# Mutations at the interface between a nanobody and a bacterial PsbP C-terminal domain-containing protein

A tryptophan on a strand of the target gives this site its character. Methionines, isoleucines and a phenylalanine-bearing helix surround it, and acidic residues lie around this greasy patch. The target is a bacterial PsbP C-terminal domain-containing protein, and the binder is a nanobody. Every structure and every binding outcome described here, however plausible, is computed and not measured.

Target sequence: MIKNKIIQMGLIAMLGLGFYTAPARADWISHEGANVKLYVPDGWKQDVNGDGILVVNPQDESLMVMFWVIDGVDIKAVLDAFGPEFEKIVQDIQYQSEEPGEITINGMQAYYIQGTGQVEGEAADWEVAVIMADKPLIVVSIAQKGAFNRHEATLTKMVKSIKAAS

Starting nanobody: QVQLVESGGGLVQPGGSLRLSCVDSRSSRTVLLANWYRQAPGKERELVAALFGPGFAEYADSVKGRFTISRDNAKNTVYLQMRDLKPEDTAVYYCNLYYWIRGGRSPWGQGTQVTVSS

The predicted pose of the binder on its target:
Amino acid sequence: MIKNKIIQMGLIAMLGLGFYTAPARADWISHEGANVKLYVPDGWKQDVNGDGILVVNPQDESLMVMFWVIDGVDIKAVLDAFGPEFEKIVQDIQYQSEEPGEITINGMQAYYIQGTGQVEGEAADWEVAVIMADKPLIVVSIAQKGAFNRHEATLTKMVKSIKAAS
Amino acid sequence: QVQLVESGGGLVQPGGSLRLSCVDSRSSRTVLLANWYRQAPGKERELVAALFGPGFAEYADSVKGRFTISRDNAKNTVYLQMRDLKPEDTAVYYCNLYYWIRGGRSPWGQGTQVTVSS
Repeated sequence: MIKNKIIQMGLIAMLGLGFYTAPARADWISHEGANVKLYVPDGWKQDVNGDGILVVNPQDESLMVMFWVIDGVDIKAVLDAFGPEFEKIVQDIQYQSEEPGEITINGMQAYYIQGTGQVEGEAADWEVAVIMADKPLIVVSIAQKGAFNRHEATLTKMVKSIKAAS
Repeated sequence: QVQLVESGGGLVQPGGSLRLSCVDSRSSRTVLLANWYRQAPGKERELVAALFGPGFAEYADSVKGRFTISRDNAKNTVYLQMRDLKPEDTAVYYCNLYYWIRGGRSPWGQGTQVTVSS
């Protein structure tokens, strides 16, 4: 049975209220760069940066999820380049497994790896995933300890909602 | 303390180079994501470059191969190195930072003007 760890260890949130505000469709938003849409819960903050980066977070700011489009790249090459930089942010990093997990989300293959560590001396849980949309979509989630569990139902709904926008 | 300050813009000929700087002296918080945006007269602000952590970067297609985003953690400074500048690069350039949880997104600075003209 494929583990659903993305859903349980969840997602990173950061309050982002730049010149982009919540979308007119509060429940569904589009990530045009990856040609996907996803459900963002009422009350969650979101910061849409045109075609490349979407950042969402719950109102309590206990976690942050970044959706980042990577154009035209080999998935292994992307993860090999991204991993070392992620390890410079999260101290005392512990991987839950040595191999990425695999899951299918609405017909799209996804790969994920997760673990724990510390950021600024605070315990954190994290997950990095790649979703094989029209362009690869990296999903980076970082949370305070306990926040993934606290937001589990909402995060599960959001992750399971990710689908092709066409 | 002081907020985010962009600098290093100016007037340059086509083919020239500039290095923009972005400093936020009020925080030593972990910067998760640093971005450079630009806005030309009458245009919407657009993402030019993004940097996750110290070295994972992505660029708009129009600047790939010519611009490099980087940072120096010792100086708490984010850079945009621009090479082979073109008239269409003329804009006000803004940086923007996302910090670790509860730090939020930095407010916008005044920007720095880049003008590419013969």

Residues are numbered sequentially along each chain shown, not by an antibody scheme. The tryptophan is Trp68. In the starting design, the binder's Leu33, Ala50, Phe52, Phe56 and Glu58 all rest against it. At the edges, the binder's Arg29, Lys64 and Arg105 form salt bridges with the target's Glu120, Asp71 and Asp47. Each step is compared with the working design, the best found so far.

## P54I and G55L

Both mutations fall in CDR2, beside a target helix. Pro54 rests on the target's Lys88, and the backbone of Gly55 hydrogen-bonds to Glu85. With P54I and G55L in place, binding is predicted to be weaker than for the working design, which stays unchanged. The model settles on no reliable placement for the new side chains. Two greasy residues beside charged Glu85 and Lys88 may simply be a poor match.

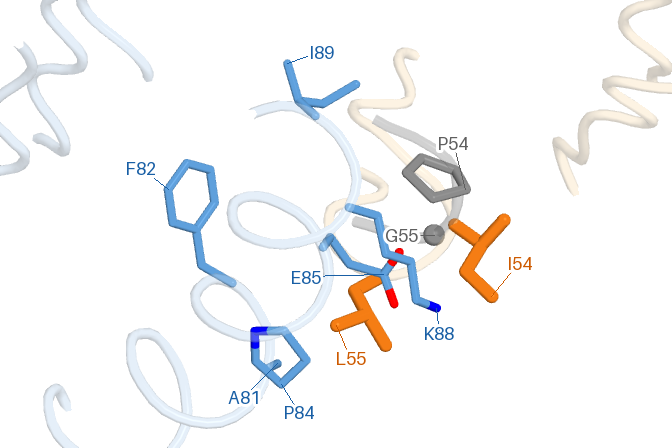
Close-up of P54I and G55L, with the variant laid onto the earlier design's pose: old side chains gray, new ones orange, and target residues including Glu85 and Lys88 blue. Dashes in these pictures mark polar contacts in a single prediction; the text goes by what most predictions agree on, which may be fewer bonds.

## E58L, W100Y and R102G

Glu58, in CDR2, lies against the target's Trp68 and Ile70. In CDR3, Trp100 covers Val119, Glu120, Ala124 and Ile142, while Arg102 makes only slight contact with the target. There is reason to expect that E58L, W100Y and R102G together make binding much stronger, and all three are carried forward. Leu58 now meets Ile53 and Trp68, Tyr100 keeps Val119 and Ile142, and Gly102 grazes Glu61. Replacing a charged side chain with a greasy one beside Trp68 probably helps, though the three shares cannot be separated.

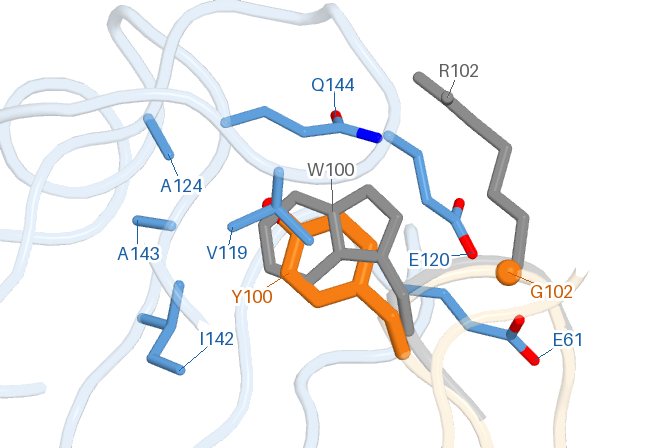
Close-up of W100Y and R102G, with target residues including Glu61, Val119, Glu120 and Ile142.

## T30M, L51R, L58I and I101E

Thr30, in CDR1, touches the target's Val119 and Glu120 and hydrogen-bonds to Glu120 through both backbone and side chain. Leu51 only brushes Trp68, and Leu58 covers Ile53 and Trp68. Ile101, in CDR3, lies over Ser62, Leu63, Met64, Ala143 and Gln144. After these four mutations, binding is predicted to be far worse than that of the working design, which is kept. No dependable pose emerges, so new contacts cannot be described. One likely problem is the negative charge of Glu101 in a largely greasy pocket.

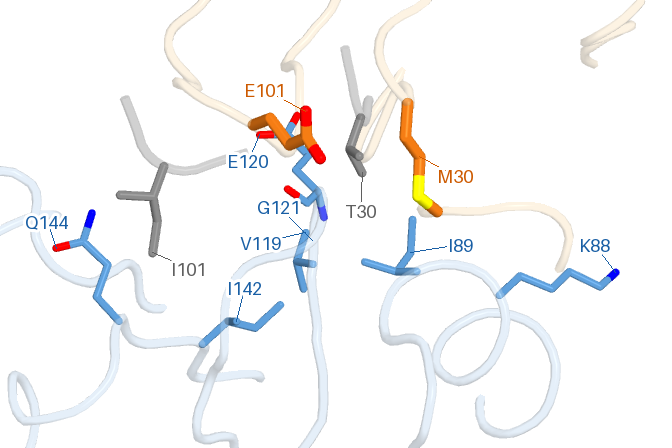
Close-up of I101E and T30M, with the variant laid onto the earlier design's pose and target residues including Val119, Glu120 and Ile142.

## R29P, Y98R and I101L

Arg29 now has only a light touch on the target's Glu120. Tyr98, in CDR3, rests on Asp47, and Ile101 fills the pocket around Leu63 and Met64. Against the target, R29P, Y98R and I101L are predicted to make for a worse binder, and none is kept. Arg98 gains a salt bridge with Asp47, a hydrogen bond to Asn57 and contact with Met64. Leu101 loses only Gln144. These gains do not explain the poorer prediction.

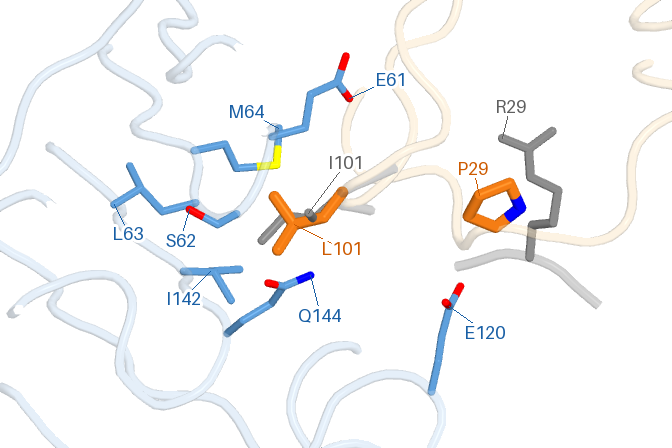
Close-up of I101L and R29P, with target residues including Ser62, Leu63, Met64 and Glu120.

## G55S, L58E, Y100W and G102R

Gly55 holds the target's Glu85 through its backbone, Leu58 covers Ile53 and Trp68, and Tyr100 sits on Val119 and Ile142. Gly102 only grazes Glu61. The variant with all four mutations has been scored against the working design, and its predicted binding is judged far worse; the working design stands. The new side chains have no trustworthy placement. L58E returns a charge to the greasy surface around Trp68, which may contribute to the loss.

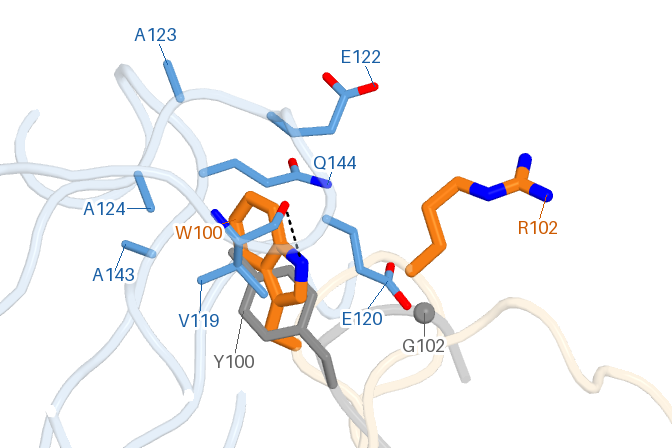
Close-up of Y100W and G102R, with target residues including Val119, Glu120, Ala124 and Gln144.

## L33F and Y98R

Leu33, in CDR1, lies on the target's Met66 and Trp68, while Tyr98 rests on Asp47. Binding by the L33F and Y98R variant is predicted to trail that of the working design by a wide margin, so neither mutation is adopted. The model gives no firm position for either new residue. Phenylalanine is larger than leucine and may crowd the centre of the site, but this pair cannot show which change does the harm.

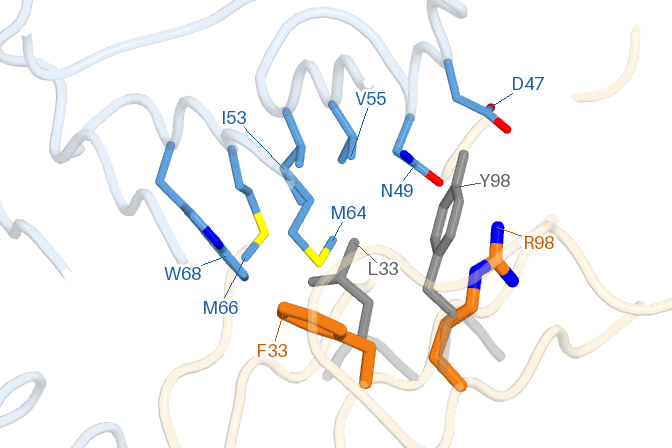
Close-up of L33F and Y98R, with the variant laid onto the earlier design's pose and target residues including Asp47, Met66 and Trp68.

## Y98R and I101L

This pair was tried above alongside R29P. Tyr98 again starts on the target's Asp47, and Ile101 on the stretch from Ser62 to Met64, with Ala143 and Gln144. With Y98R and I101L in place, binding is predicted to be far weaker than for the working design, which remains. R29P is therefore not needed for a loss. Arg98 still gains its salt bridge with Asp47 and hydrogen bond to Asn57, and Leu101 keeps every contact of Ile101. Elsewhere, Leu33 lets go of Trp68, but the contacts offer no clear explanation.

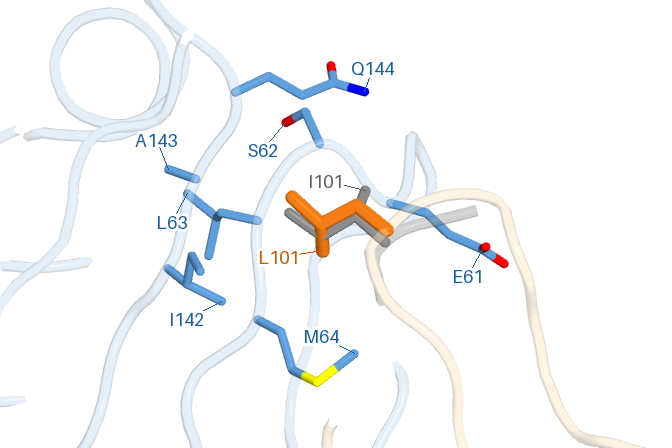
Close-up of I101L, with target residues including Ser62, Leu63, Met64 and Ala143.

## P54E, L58N, Y100F and I101F

Pro54 touches the target's Glu85 and Lys88, Leu58 covers Ile53 and Trp68, Tyr100 meets Val119 and Ile142, and Ile101 fills the Leu63 and Met64 pocket. There is reason to expect that the four mutations together make binding much weaker, and the working design is retained. Glu54 gains a salt bridge with Lys88 and a backbone hydrogen bond to Glu85. Phe100 keeps its predecessor's contacts, but Phe101 loses Leu63 and Met64. Asn58 bonds to the backbone of Val69 yet loses Ile53; its polarity may suit this greasy surface poorly.

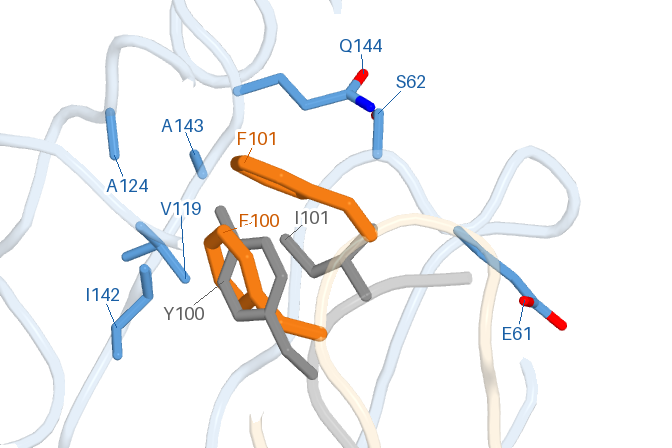
Close-up of I101F and Y100F, with target residues including Ser62, Val119, Ile142 and Gln144.

## L32W and A50V

Leu32, in CDR1, touches the target's Met64 and Ile89, and Ala50, in CDR2, rests on Trp68. Binding after L32W and A50V is predicted to be far worse than that of the working design, so both are dropped. Trp32 reaches more of the target, adding Met66, Val90 and Ile142, while Val50 shifts to Ile53. Leu33 loses Trp68, however. The larger side chains may push neighbours out of place.

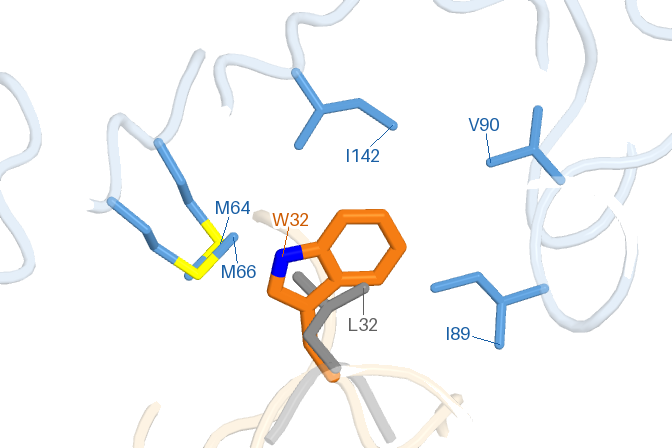
Close-up of L32W, with target residues Met64, Met66, Ile89, Val90 and Ile142.

## S28I and L58I

Ser28, in CDR1, only skims the target's Glu120, whereas Leu58 covers Ile53 and Trp68. Against the target, S28I and L58I are predicted to make for an essentially unchanged binder, and the working design is kept as it was. Ile28 has no lasting contact, and Ile58 stays on Trp68 but leaves Ile53. Isoleucine matches leucine in size and greasiness, which may be why the exchange is tolerated.

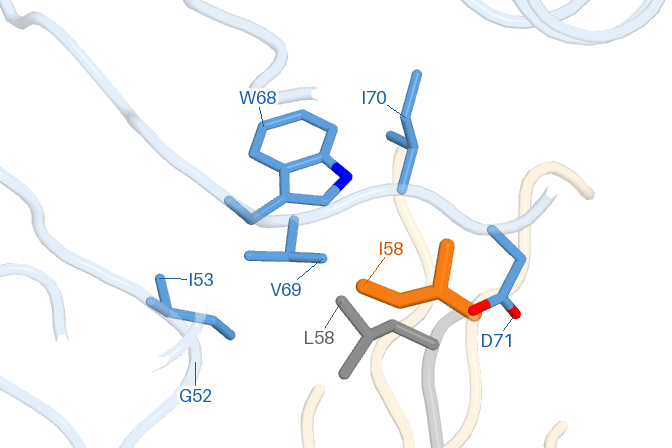
Close-up of L58I, with target residues including Ile53, Trp68 and Val69.

## A50V and L58A

Ala50 sits on the target's Trp68, and Leu58 on both Trp68 and Ile53. The A50V and L58A variant has been scored against the working design, and its predicted binding is judged far worse; neither mutation is kept. Val50 reaches both Ile53 and Trp68, but Ala58 keeps only a faint touch on Trp68. Alanine is probably too small to cover the surface that leucine covers.

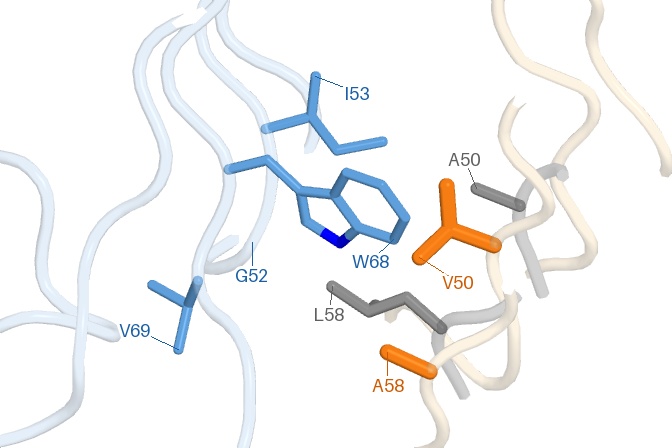
Close-up of L58A and A50V, with target residues Gly52, Ile53, Trp68 and Val69.

## L33F, G55D and I101L

Leu33 lies on the target's Met66 and Trp68, Gly55 holds Glu85 through its backbone, and Ile101 fills the Leu63 and Met64 pocket. Binding by this triple variant is predicted to trail far behind that of the working design, which stands. Phe33 and Leu101 keep their predecessors' contacts. Asp55 forms a salt bridge with Lys88 but brings its negative charge near Glu85, and the backbone hydrogen bond there disappears. Losing that bond may contribute.

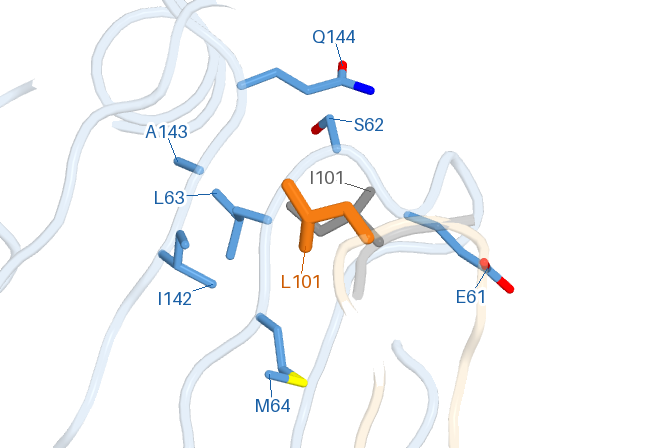
Close-up of I101L, with target residues including Ser62, Leu63, Met64 and Ile142.

## P54E and I101V

Pro54 rests on the target's Glu85 and Lys88, and Ile101 on Ser62, Leu63, Met64, Ala143 and Gln144. With P54E and I101V in place, binding is predicted to be stronger than for the working design, and both are carried forward. Glu54 pairs with Lys88 in a salt bridge, and its backbone hydrogen-bonds to Glu85. Val101 gives up Met64 and Ala143 but touches Glu61. The opposite charges of Glu54 and Lys88 are a plausible source of the gain, though I101V may share in it.

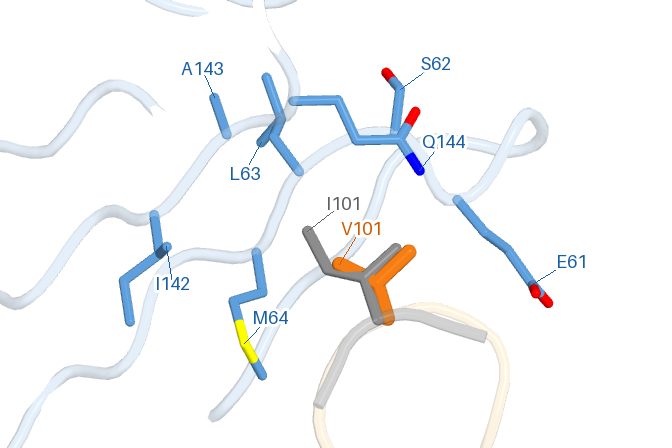
Close-up of I101V, with target residues including Glu61, Ser62, Leu63 and Gln144.

## A34S, G55D, Y98R and V101L

Ala34, in CDR1, has no lasting contact with the target. Gly55 holds Glu85 through its backbone, Tyr98 touches Asp47 and Val55 and hydrogen-bonds to Asn57, and Val101 lies on Glu61, Ser62, Leu63 and Gln144. There is reason to expect that these four mutations together make binding stronger, and all become part of the working design. Ser34 remains without contact. Asp55 keeps the backbone bond despite lying near Glu85, and Leu101 regains Met64. Arg98 forms a salt bridge with Asp47, a likely benefit, although Y98R accompanied losses in earlier combinations.

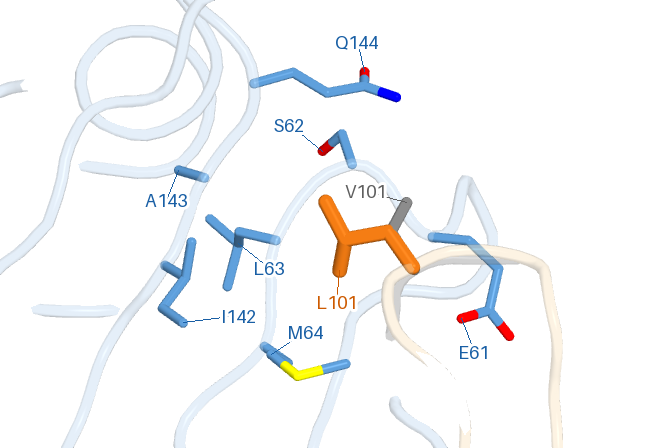
Close-up of V101L, with target residues including Glu61, Ser62, Leu63 and Met64.

## G53F, R98H, L101P and R105I

Gly53, in CDR2, lightly touches the target's Glu85 and Ile89. Arg98 and Arg105 both form salt bridges with Asp47, and Leu101 covers Ser62, Leu63, Met64 and Gln144. Binding after these four mutations is predicted to be worse than that of the working design, which is kept. Phe53 gains Lys88 and Ile89, and His98 hydrogen-bonds to Asp47. Pro101 loses Leu63 and Met64, and Ile105 barely reaches Asp47. Removing both arginines beside this acidic residue probably costs attraction.

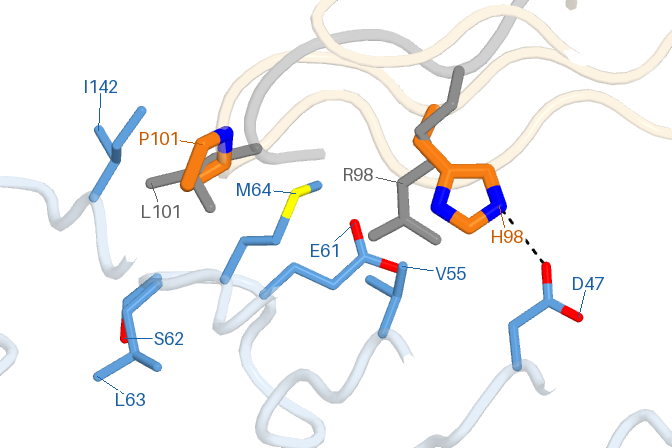
Close-up of L101P and R98H, with target residues including Asp47, Val55, Leu63 and Met64.

## The final design and what the target wants

The best design overall is the one that gained A34S, G55D, Y98R and V101L. Its binding is predicted to be far better than that of the starting nanobody.

Final nanobody: QVQLVESGGGLVQPGGSLRLSCVDSRSSRTVLLSNWYRQAPGKERELVAALFGEDFALYADSVKGRFTISRDNAKNTVYLQMRDLKPEDTAVYYCNLRYYLGGGRSPWGQGTQVTVSS

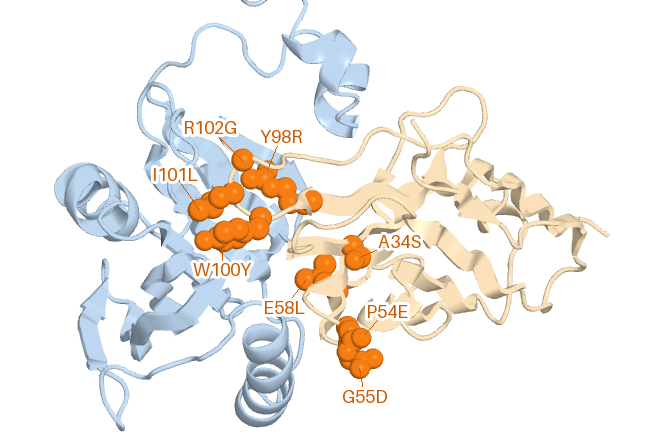
The whole final complex, with the target pale blue, the binder pale orange, and the side chains that differ from the start shown as orange spheres.

The predictions favor a greasy centre with charged edges. Around the target's Trp68, binder positions 33, 52, 56 and 58 carry the interface. Position 58 suits leucine, and isoleucine appears tolerable; glutamate, asparagine and alanine all appear in weaker combinations. Leucine at 33 and alanine at 50 are the safer choices, since every set with L33F or A50V fares far worse, though neither change was tested alone.

At the edges, charge should complement the target. Arg98 and Arg105 suit Asp47, Arg29 suits Glu120, and Glu54 suits Lys88. Such pairs are no guarantee: Y98R and P54E each appear in both stronger and weaker combinations. Position 55 should keep its backbone bond to Glu85; aspartate is acceptable in the final setting, but not in every one.

In CDR3, tyrosine at 100 and a medium-sized greasy residue at 101 are favored. Leucine and valine at 101 both depend on their partners, while glutamate, phenylalanine and proline occur only in poorer variants. What to avoid, then, is charge against the greasy centre, extra bulk in its tight spots, and the loss of arginines facing Asp47.